An antibody Fv against a helix-turn-helix regulator

We begin with an antibody Fv whose heavy-chain loops make most of its contact with the target, while the light chain rests alongside. The target is a helix-turn-helix transcriptional regulator from Enterobacterales, or possibly one domain of it.

Here is the target: MKISEKLRAIRKAEGLTQKKFCELSGLALSSLKNYEGGHKEPGLQIVKQVVNTPLFKKYTLWIMTDEIAPESGQISPVVAHSGPEETTSSHSGRKTG

And here is the starting design: VH: EVQLQQSGAELVKPGASVKLSCTASGFTSYLIGLHWVKQRPEKGLEWIGRIAIVLGLIKYDPKFQDKATITADTSSNTAYLQLSSLTSEDTAVYYCAGMEGMRFAYWGQGTTLTVSS VL: DIQMTQSPASLSASVGETVTITCRASGNIGRLLAWYQQKQGKSPQLLVYNANILADGVPSRFSGSGSGTQYSLKINSLQPEDFGSYYCQHNYYLPYTFGGGTKLEIK

Co-folded model of the target and the binder:
Amino acid sequence: MKISEKLRAIRKAEGLTQKKFCELSGLALSSLKNYEGGHKEPGLQIVKQVVNTPLFKKYTLWIMTDEIAPESGQISPVVAHSGPEETTSSHSGRKTG
Amino acid sequence: EVQLQQSGAELVKPGASVKLSCTASGFTSYLIGLHWVKQRPEKGLEWIGRIAIVLGLIKYDPKFQDKATITADTSSNTAYLQLSSLTSEDTAVYYCAGMEGMRFAYWGQGTTLTVSS
Amino acid sequence: DIQMTQSPASLSASVGETVTITCRASGNIGRLLAWYQQKQGKSPQLLVYNANILADGVPSRFSGSGSGTQYSLKINSLQPEDFGSYYCQHNYYLPYTFGGGTKLEIK
Repeated sequence: MKISEKLRAIRKAEGLTQKKFCELSGLALSSLKNYEGGHKEPGLQIVKQVVNTPLFKKYTLWIMTDEIAPESGQISPVVAHSGPEETTSSHSGRKTG
Repeated sequence: EVQLQQSGAELVKPGASVKLSCTASGFTSYLIGLHWVKQRPEKGLEWIGRIAIVLGLIKYDPKFQDKATITADTSSNTAYLQLSSLTSEDTAVYYCAGMEGMRFAYWGQGTTLTVSS
Repeated sequence: DIQMTQSPASLSASVGETVTITCRASGNIGRLLAWYQQKQGKSPQLLVYNANILADGVPSRFSGSGSGTQYSLKINSLQPEDFGSYYCQHNYYLPYTFGGGTKLEIK
């Protein structure tokens, strides 16, 4: 998954418009439109800016490594927001080990 | 097109060390995670550890922490698996696998290691 | 650590039959389960991820299902090229672990 696609997944999982996502993260709207339109990939500095946003900090491990650590509150938008789960009482943030 | 190219087969003596390599190309992200997986006959697949190449973040299964050392060369997108103090238990095929979207989407061809006196 | 228990260990079936392989996790893995096919002498190949999503190029006769701790891989209308070994694996958090494998032999 491209980093631009990961940013869009985070935005969609939080139910945010592009404008609101930029407002929270401090990204320029034109930059996000270029990322999500497939015209440019965000560099590491952009990724750092997004994950330093309080609402998005929980996705840091996932965006960087494609891993999660639910016991540490690190989740993915795929696990947290992908359809109904039979374990909704403990979305991906619950311990399993 | 994503490709993981592994180094060739190795025949080594007990007690020696060996260093296996895996070179990645064709990934669409610069944040590449390469994982090492051991397969012995009839023992199935065992995850050894991974390196996030650009970040230099390394994690091991505790079972392999004293056996394996994972390193990388960022300029060549190459990960290495060094195995020390080799015994017959280390005879296996070693795969590298590429993580994408929380699954092993890409696999190298495997490197056969034979430890024999 | 999460342990994966896969069954059966071996399975023999005829072309055209439907087979099911099961995988049980020792704890909830949030549907972060993958299935791999490995033909003799070859690398594993991804078949299914996130429990029920087919990887690109995988025939629709393969399907995955399950949630929580119980998961299945189903192969409808078995073909000669489907023989080999099948493994489940969780991607919930490190360390990742694989099921013990299922050797599928075609009669």

Every structure we look at is a computed model, and every binding outcome is a prediction drawn from such models. Binder residues carry H: for the heavy chain or L: for the light chain, and bare residue names belong to the target. Numbering runs sequentially along each chain and follows no antibody scheme.

In the starting complex, CDR-H1 lies against K2, I3, M64 and the stretch from P42 to L44. CDR-H2 touches M64 and pairs with the charge of E67. CDR-H3 reaches M1, W62, D66 and I68, and the light chain meets E67, I68, P70 and V79. This design is our first running best.

Step 1. Carrying L:Y92S+L:Y93A, the binder is predicted to bind less well than the running best. In CDR-L3, L:Y92 lies against I68 and P70, and L:Y93 against P70. Serine and alanine only graze that loop, and L:L94 loses its contact with E67. Broad rings probably cover these nonpolar residues better than short side chains can, though we cannot say which replacement costs more. Both tyrosines stay.

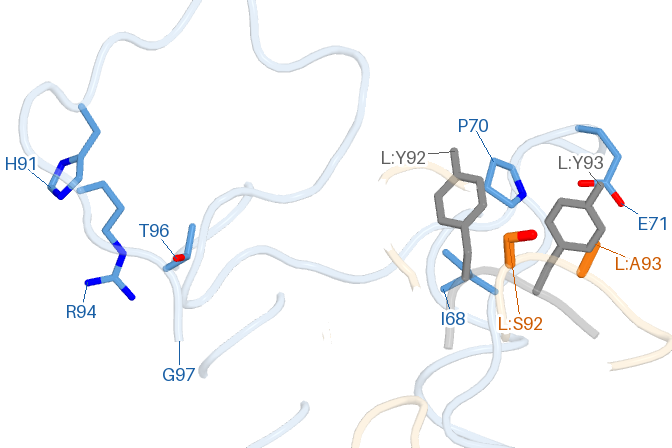
L:Y92S+L:Y93A near target I68, P70 and E71, with old side chains in gray, new ones in orange and target residues in blue. Here and below, any dashes link polar atoms that lie close in one sampled model; the text follows the consensus of the predictions, so the two can differ.

Step 2. Benchmarked against the running best, the H:M99K variant ranks lower for predicted binding. The methionine, in CDR-H3, rests against D66. You might expect lysine to suit an acidic neighbor, but this variant cannot be placed reliably on the target, so we have no contacts to explain the result. We go on with the starting design.

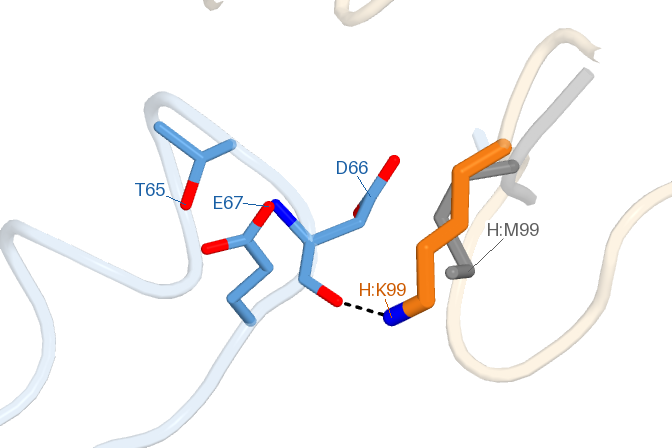
H:M99K with target T65, D66 and E67.

Step 3. If H:T28D is introduced, the predicted verdict is a large impairment. The threonine, in CDR-H1, sits against K2, near the target's N-terminus. Aspartate could in principle pair with that lysine, yet the model finds no convincing arrangement. Perhaps a charge that prefers water is a poor substitute for a small neutral contact. The replacement is dropped.

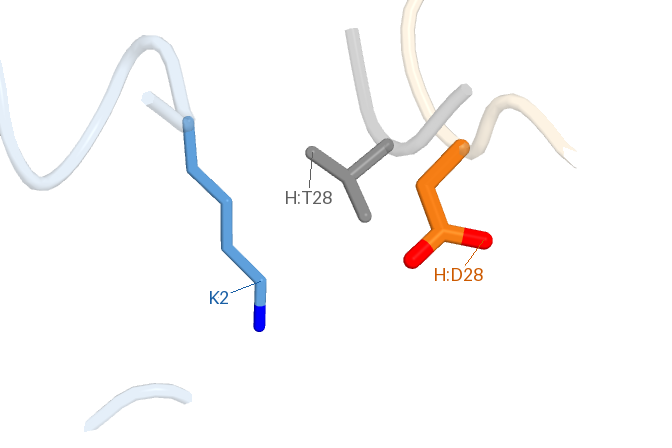
H:T28D beside target K2, with the variant laid onto the earlier design's pose.

Step 4. With the mutant H:Y30L, predicted binding is greatly diminished. This CDR-H1 tyrosine does two jobs: it presses against I3, G43 and L44, and it hydrogen-bonds to the backbone of P42, G43 and L44. Leucine is hydrophobic too, but it is shorter and has neither ring nor hydroxyl. The variant's position becomes uncertain, which suggests that the site needs more than a greasy side chain. We keep the tyrosine.

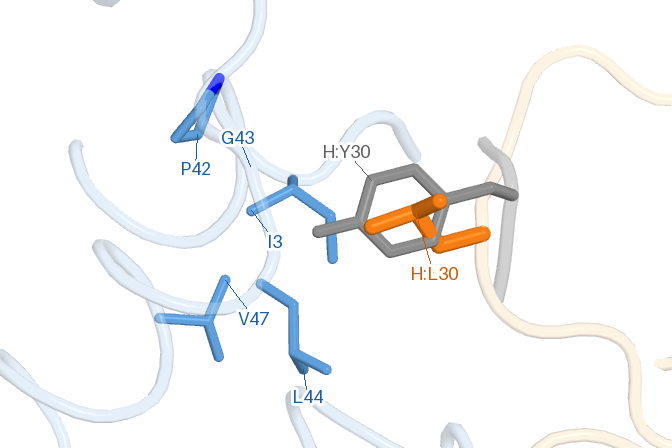
H:Y30L among target I3, P42, G43, L44 and V47.

Step 5. We assess H:G101N, and the binder is predicted to outperform the running best. The CDR-H3 glycine offers only a backbone hydrogen bond to D66. Asparagine keeps that bond and adds a side chain that leans on W62 and hydrogen-bonds to it. Next door, H:M102 leaves W62 for S76 and V79 and forms a backbone-to-backbone bond with D66, while L:Y92 lets go of I68 and L:L94 of E67. The gain may come from the new amide, from the resettled loop, or from both. This variant becomes the running best.

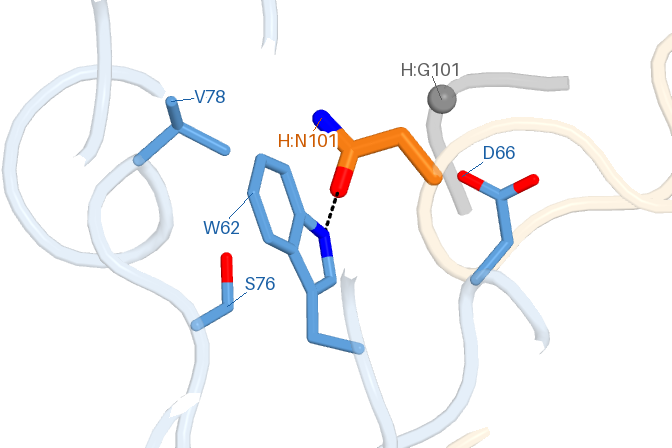
H:G101N with target W62, D66 and S76.

Step 6. Carrying H:R50G, the binder is expected to bind far more weakly than the running best. The arginine, in CDR-H2, forms a salt bridge with E67. Glycine removes both the charge and the reach, and no dependable pose remains. We can infer that this pairing helps hold the complex together, and the arginine stays.

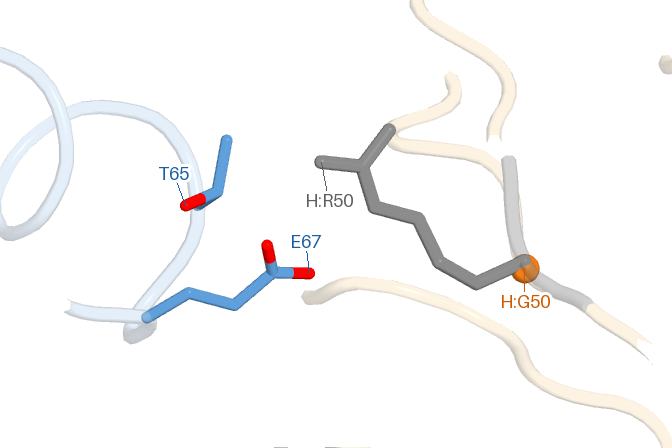
H:R50G near target T65 and E67, with the variant laid onto the earlier design's pose.

Step 7. Set against the running best, the H:M102F variant ranks lower for computed binding. The CDR-H3 methionine fits against I68, S76 and V79, with its backbone bonded to D66. Phenylalanine contacts W62, E67, I68 and S76, but the backbone bond goes and the binder shifts. L:Y92 regains I68, while H:T28 leaves K2, H:M99 leaves D66 and H:N101 loses its hydrogen bond to W62. The rigid ring seems to fit only at the expense of other contacts, so we retain the flexible methionine.

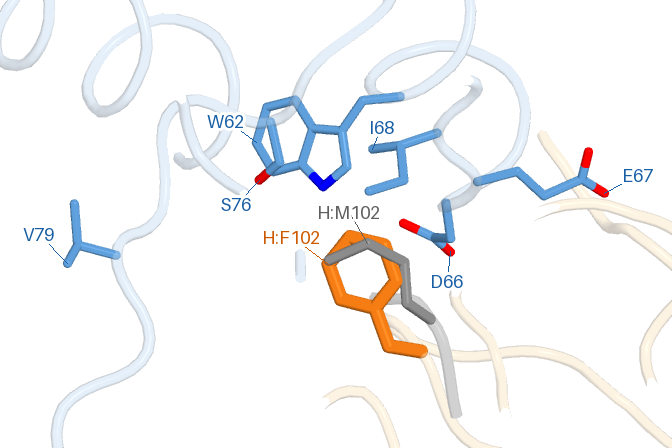
H:M102F with target W62, D66, E67, I68, S76 and V79.

Step 8. If H:Y30I+L:Y96R is introduced, the prediction is a severe impairment. Isoleucine, like leucine, cannot supply the tyrosine's hydrogen bonds to the target backbone. L:Y96, in CDR-L3, only brushes E67, and although arginine would bring the opposite charge there, the model cannot settle on a pose. Given step 4, losing H:Y30 could be explanation enough, so we learn little about the arginine. Neither replacement is kept.

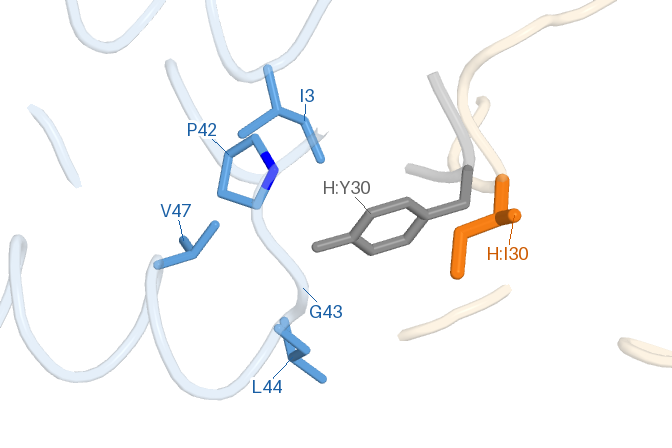
H:Y30I with target I3, P42, G43 and L44, the variant laid onto the earlier design's pose.

Step 9. For the mutant H:Y30G, modelled binding falls sharply. Glycine takes away the whole side chain, and with it any means of covering I3 and L44 or reaching the backbone around G43. Again the placement is unreliable. The ring and hydroxyl together are the likely requirement, although none of these variants separates their contributions. The running best stands.

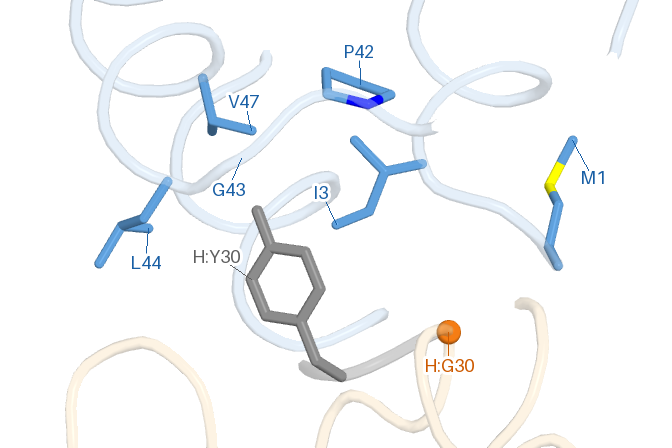
H:Y30G with target I3, P42, G43 and L44, the variant laid onto the earlier design's pose.

Step 10. Assessing H:S29G+H:R50L, we find a binder predicted to underperform the running best by a wide margin. H:S29, in CDR-H1, makes only glancing contact with M1 and I3, and glycine might loosen that loop. Leucine at H:50 has bulk but no charge to offer E67. No trustworthy complex emerges. The loss of the salt bridge would fit with step 6, but the two effects cannot be separated, and we discard both replacements.

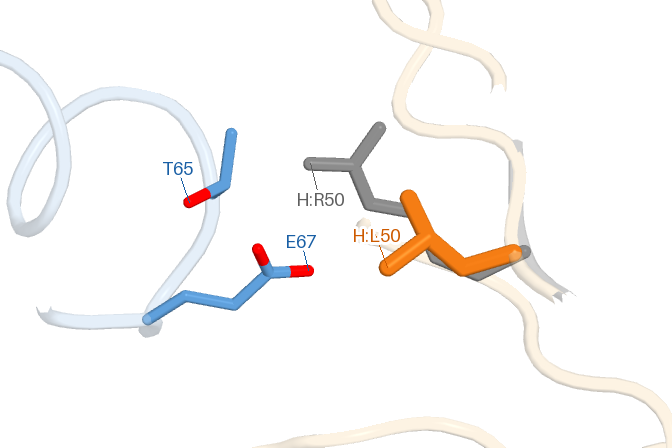
H:R50L near target T65 and E67, with the variant laid onto the earlier design's pose.

Step 11. Carrying H:L31H, the binder is much impaired in predicted binding relative to the running best. This CDR-H1 leucine nestles against I3 and M64, both nonpolar residues in helices. With histidine, the binding arrangement is left in doubt. A flat, polar ring is plausibly a poor match for that oily patch, and the leucine remains.

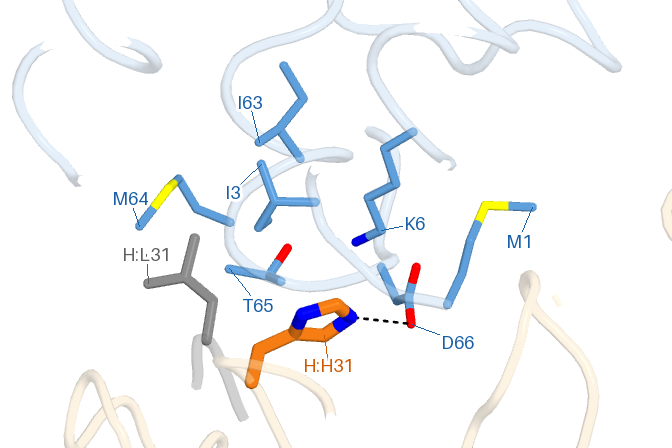
H:L31H with target I3, I63 and M64.

Step 12. Benchmarked against the running best, the H:G33V variant ranks higher for predicted binding. The CDR-H1 glycine has no lasting contact with the target, whereas valine reaches T65. Elsewhere H:M102 returns to W62, L:Y92 to I68 and L:L94 to E67. In exchange, H:E100 loses its hydrogen bond to the M1 backbone, and H:N101 gives up both its bond to W62 and its packing there. A compact nonpolar side chain appears to fill spare room, and the net effect outweighs the lost bonds. The running best now carries H:G33V+H:G101N.

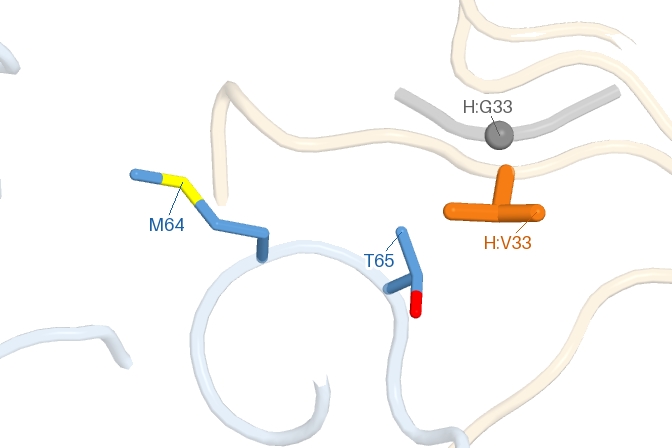
H:G33V beside target M64 and T65.

Step 13. If H:L55E is introduced, binding is predicted to suffer heavily. This CDR-H2 leucine lies across L44 and M64, on the same nonpolar surface that H:Y30 and H:L31 use. The glutamate variant cannot be positioned with any certainty. Presumably its carboxylate would have to shed water and get no polar partner in return. We stay with leucine.

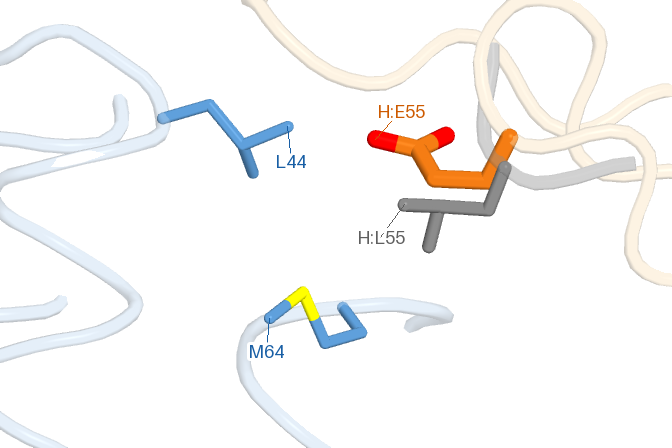
H:L55E near target L44 and M64, with the variant laid onto the earlier design's pose.

Step 14. In the mutant H:M99V+H:E100S, predicted binding is roughly preserved. Valine sits against D66, as methionine does. H:E100 only skims M1 and D66 by now, and serine keeps a faint touch on M1, while H:R50 adds some packing against E67. These two CDR-H3 positions appear to tolerate shorter side chains, at least in combination. With no clear gain, the running best is unchanged.

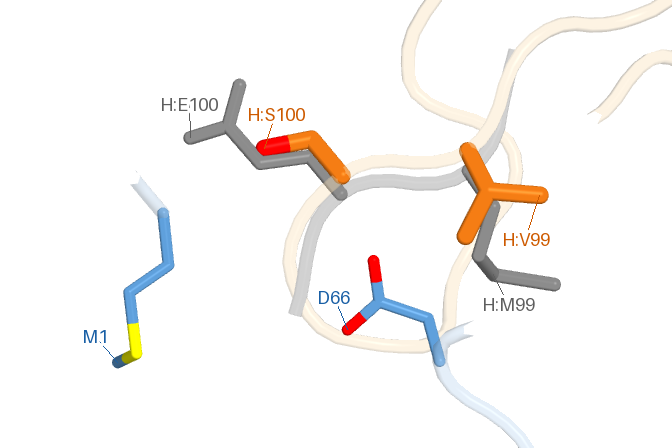
H:M99V+H:E100S with target M1 and D66.

Step 15. We assess H:V33L+H:L55M, and the binder is expected to fall far short of the running best. Both replacements keep the hydrophobic character but alter the shape, and the model no longer gives a credible pose. Leucine may be too long for the space beside T65, or methionine may fit L44 and M64 less snugly. We cannot tell which, and neither goes forward.

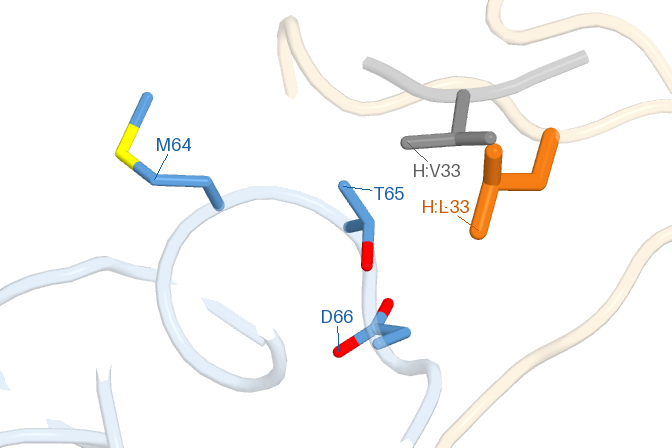
H:V33L with target M64, T65 and D66.

Step 16. Carrying H:T28S+H:M99K, the binder improves on the running best in predicted binding. Serine, still small and neutral, keeps the contact with K2. Where methionine simply rests on D66, lysine hydrogen-bonds to its backbone, with no salt bridge seen, and H:M102 gains a backbone hydrogen bond to D66 as well. Recall that H:M99K alone lowered the prediction in step 2. It now has H:S28, H:V33 and H:N101 for company, so its effect may depend on context, or the serine may supply the gain. We keep both replacements.

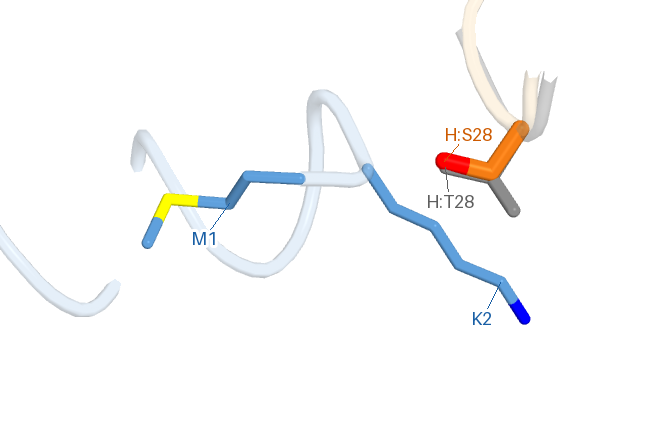
H:T28S beside target M1 and K2.

That makes the overall best H:T28S+H:G33V+H:M99K+H:G101N. It is predicted to bind far better than the starting design, and its interface is modelled with confidence.

Here is its sequence: VH: EVQLQQSGAELVKPGASVKLSCTASGFSSYLIVLHWVKQRPEKGLEWIGRIAIVLGLIKYDPKFQDKATITADTSSNTAYLQLSSLTSEDTAVYYCAGKENMRFAYWGQGTTLTVSS VL: DIQMTQSPASLSASVGETVTITCRASGNIGRLLAWYQQKQGKSPQLLVYNANILADGVPSRFSGSGSGTQYSLKINSLQPEDFGSYYCQHNYYLPYTFGGGTKLEIK

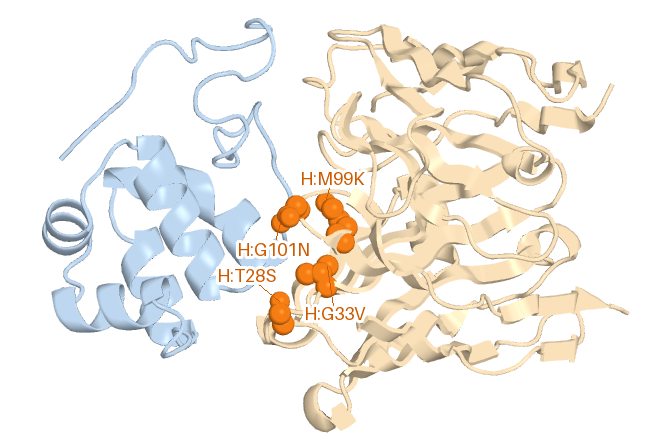
The whole final complex, with the target in pale blue, the binder in pale orange and the side chains that differ from the start as orange spheres.

So what does this target want from a binder? On the surface formed by I3, L44 and M64, the predictions favor leucines at H:31 and H:55, with a tyrosine at H:30 that also bonds to the backbone from P42 to L44. They favor arginine at H:50 opposite E67, a compact valine at H:33 against T65, and a small neutral residue at H:28 beside K2.

Around D66, they favor a CDR-H3 rich in backbone hydrogen bonding, with asparagine at H:101 and a flexible methionine at H:102 against W62 and I68. Lysine at H:99 is favored only in the final combination. On the light chain, they favor keeping the CDR-L3 tyrosine pair by I68 and P70.

The predictions argue against polar or charged groups on the nonpolar patch, giving up H:Y30 or H:R50, a rigid ring at H:102, and changing the shapes at H:33 and H:55 together. They also caution against adding a charge merely because its opposite is nearby, as aspartate beside K2 shows.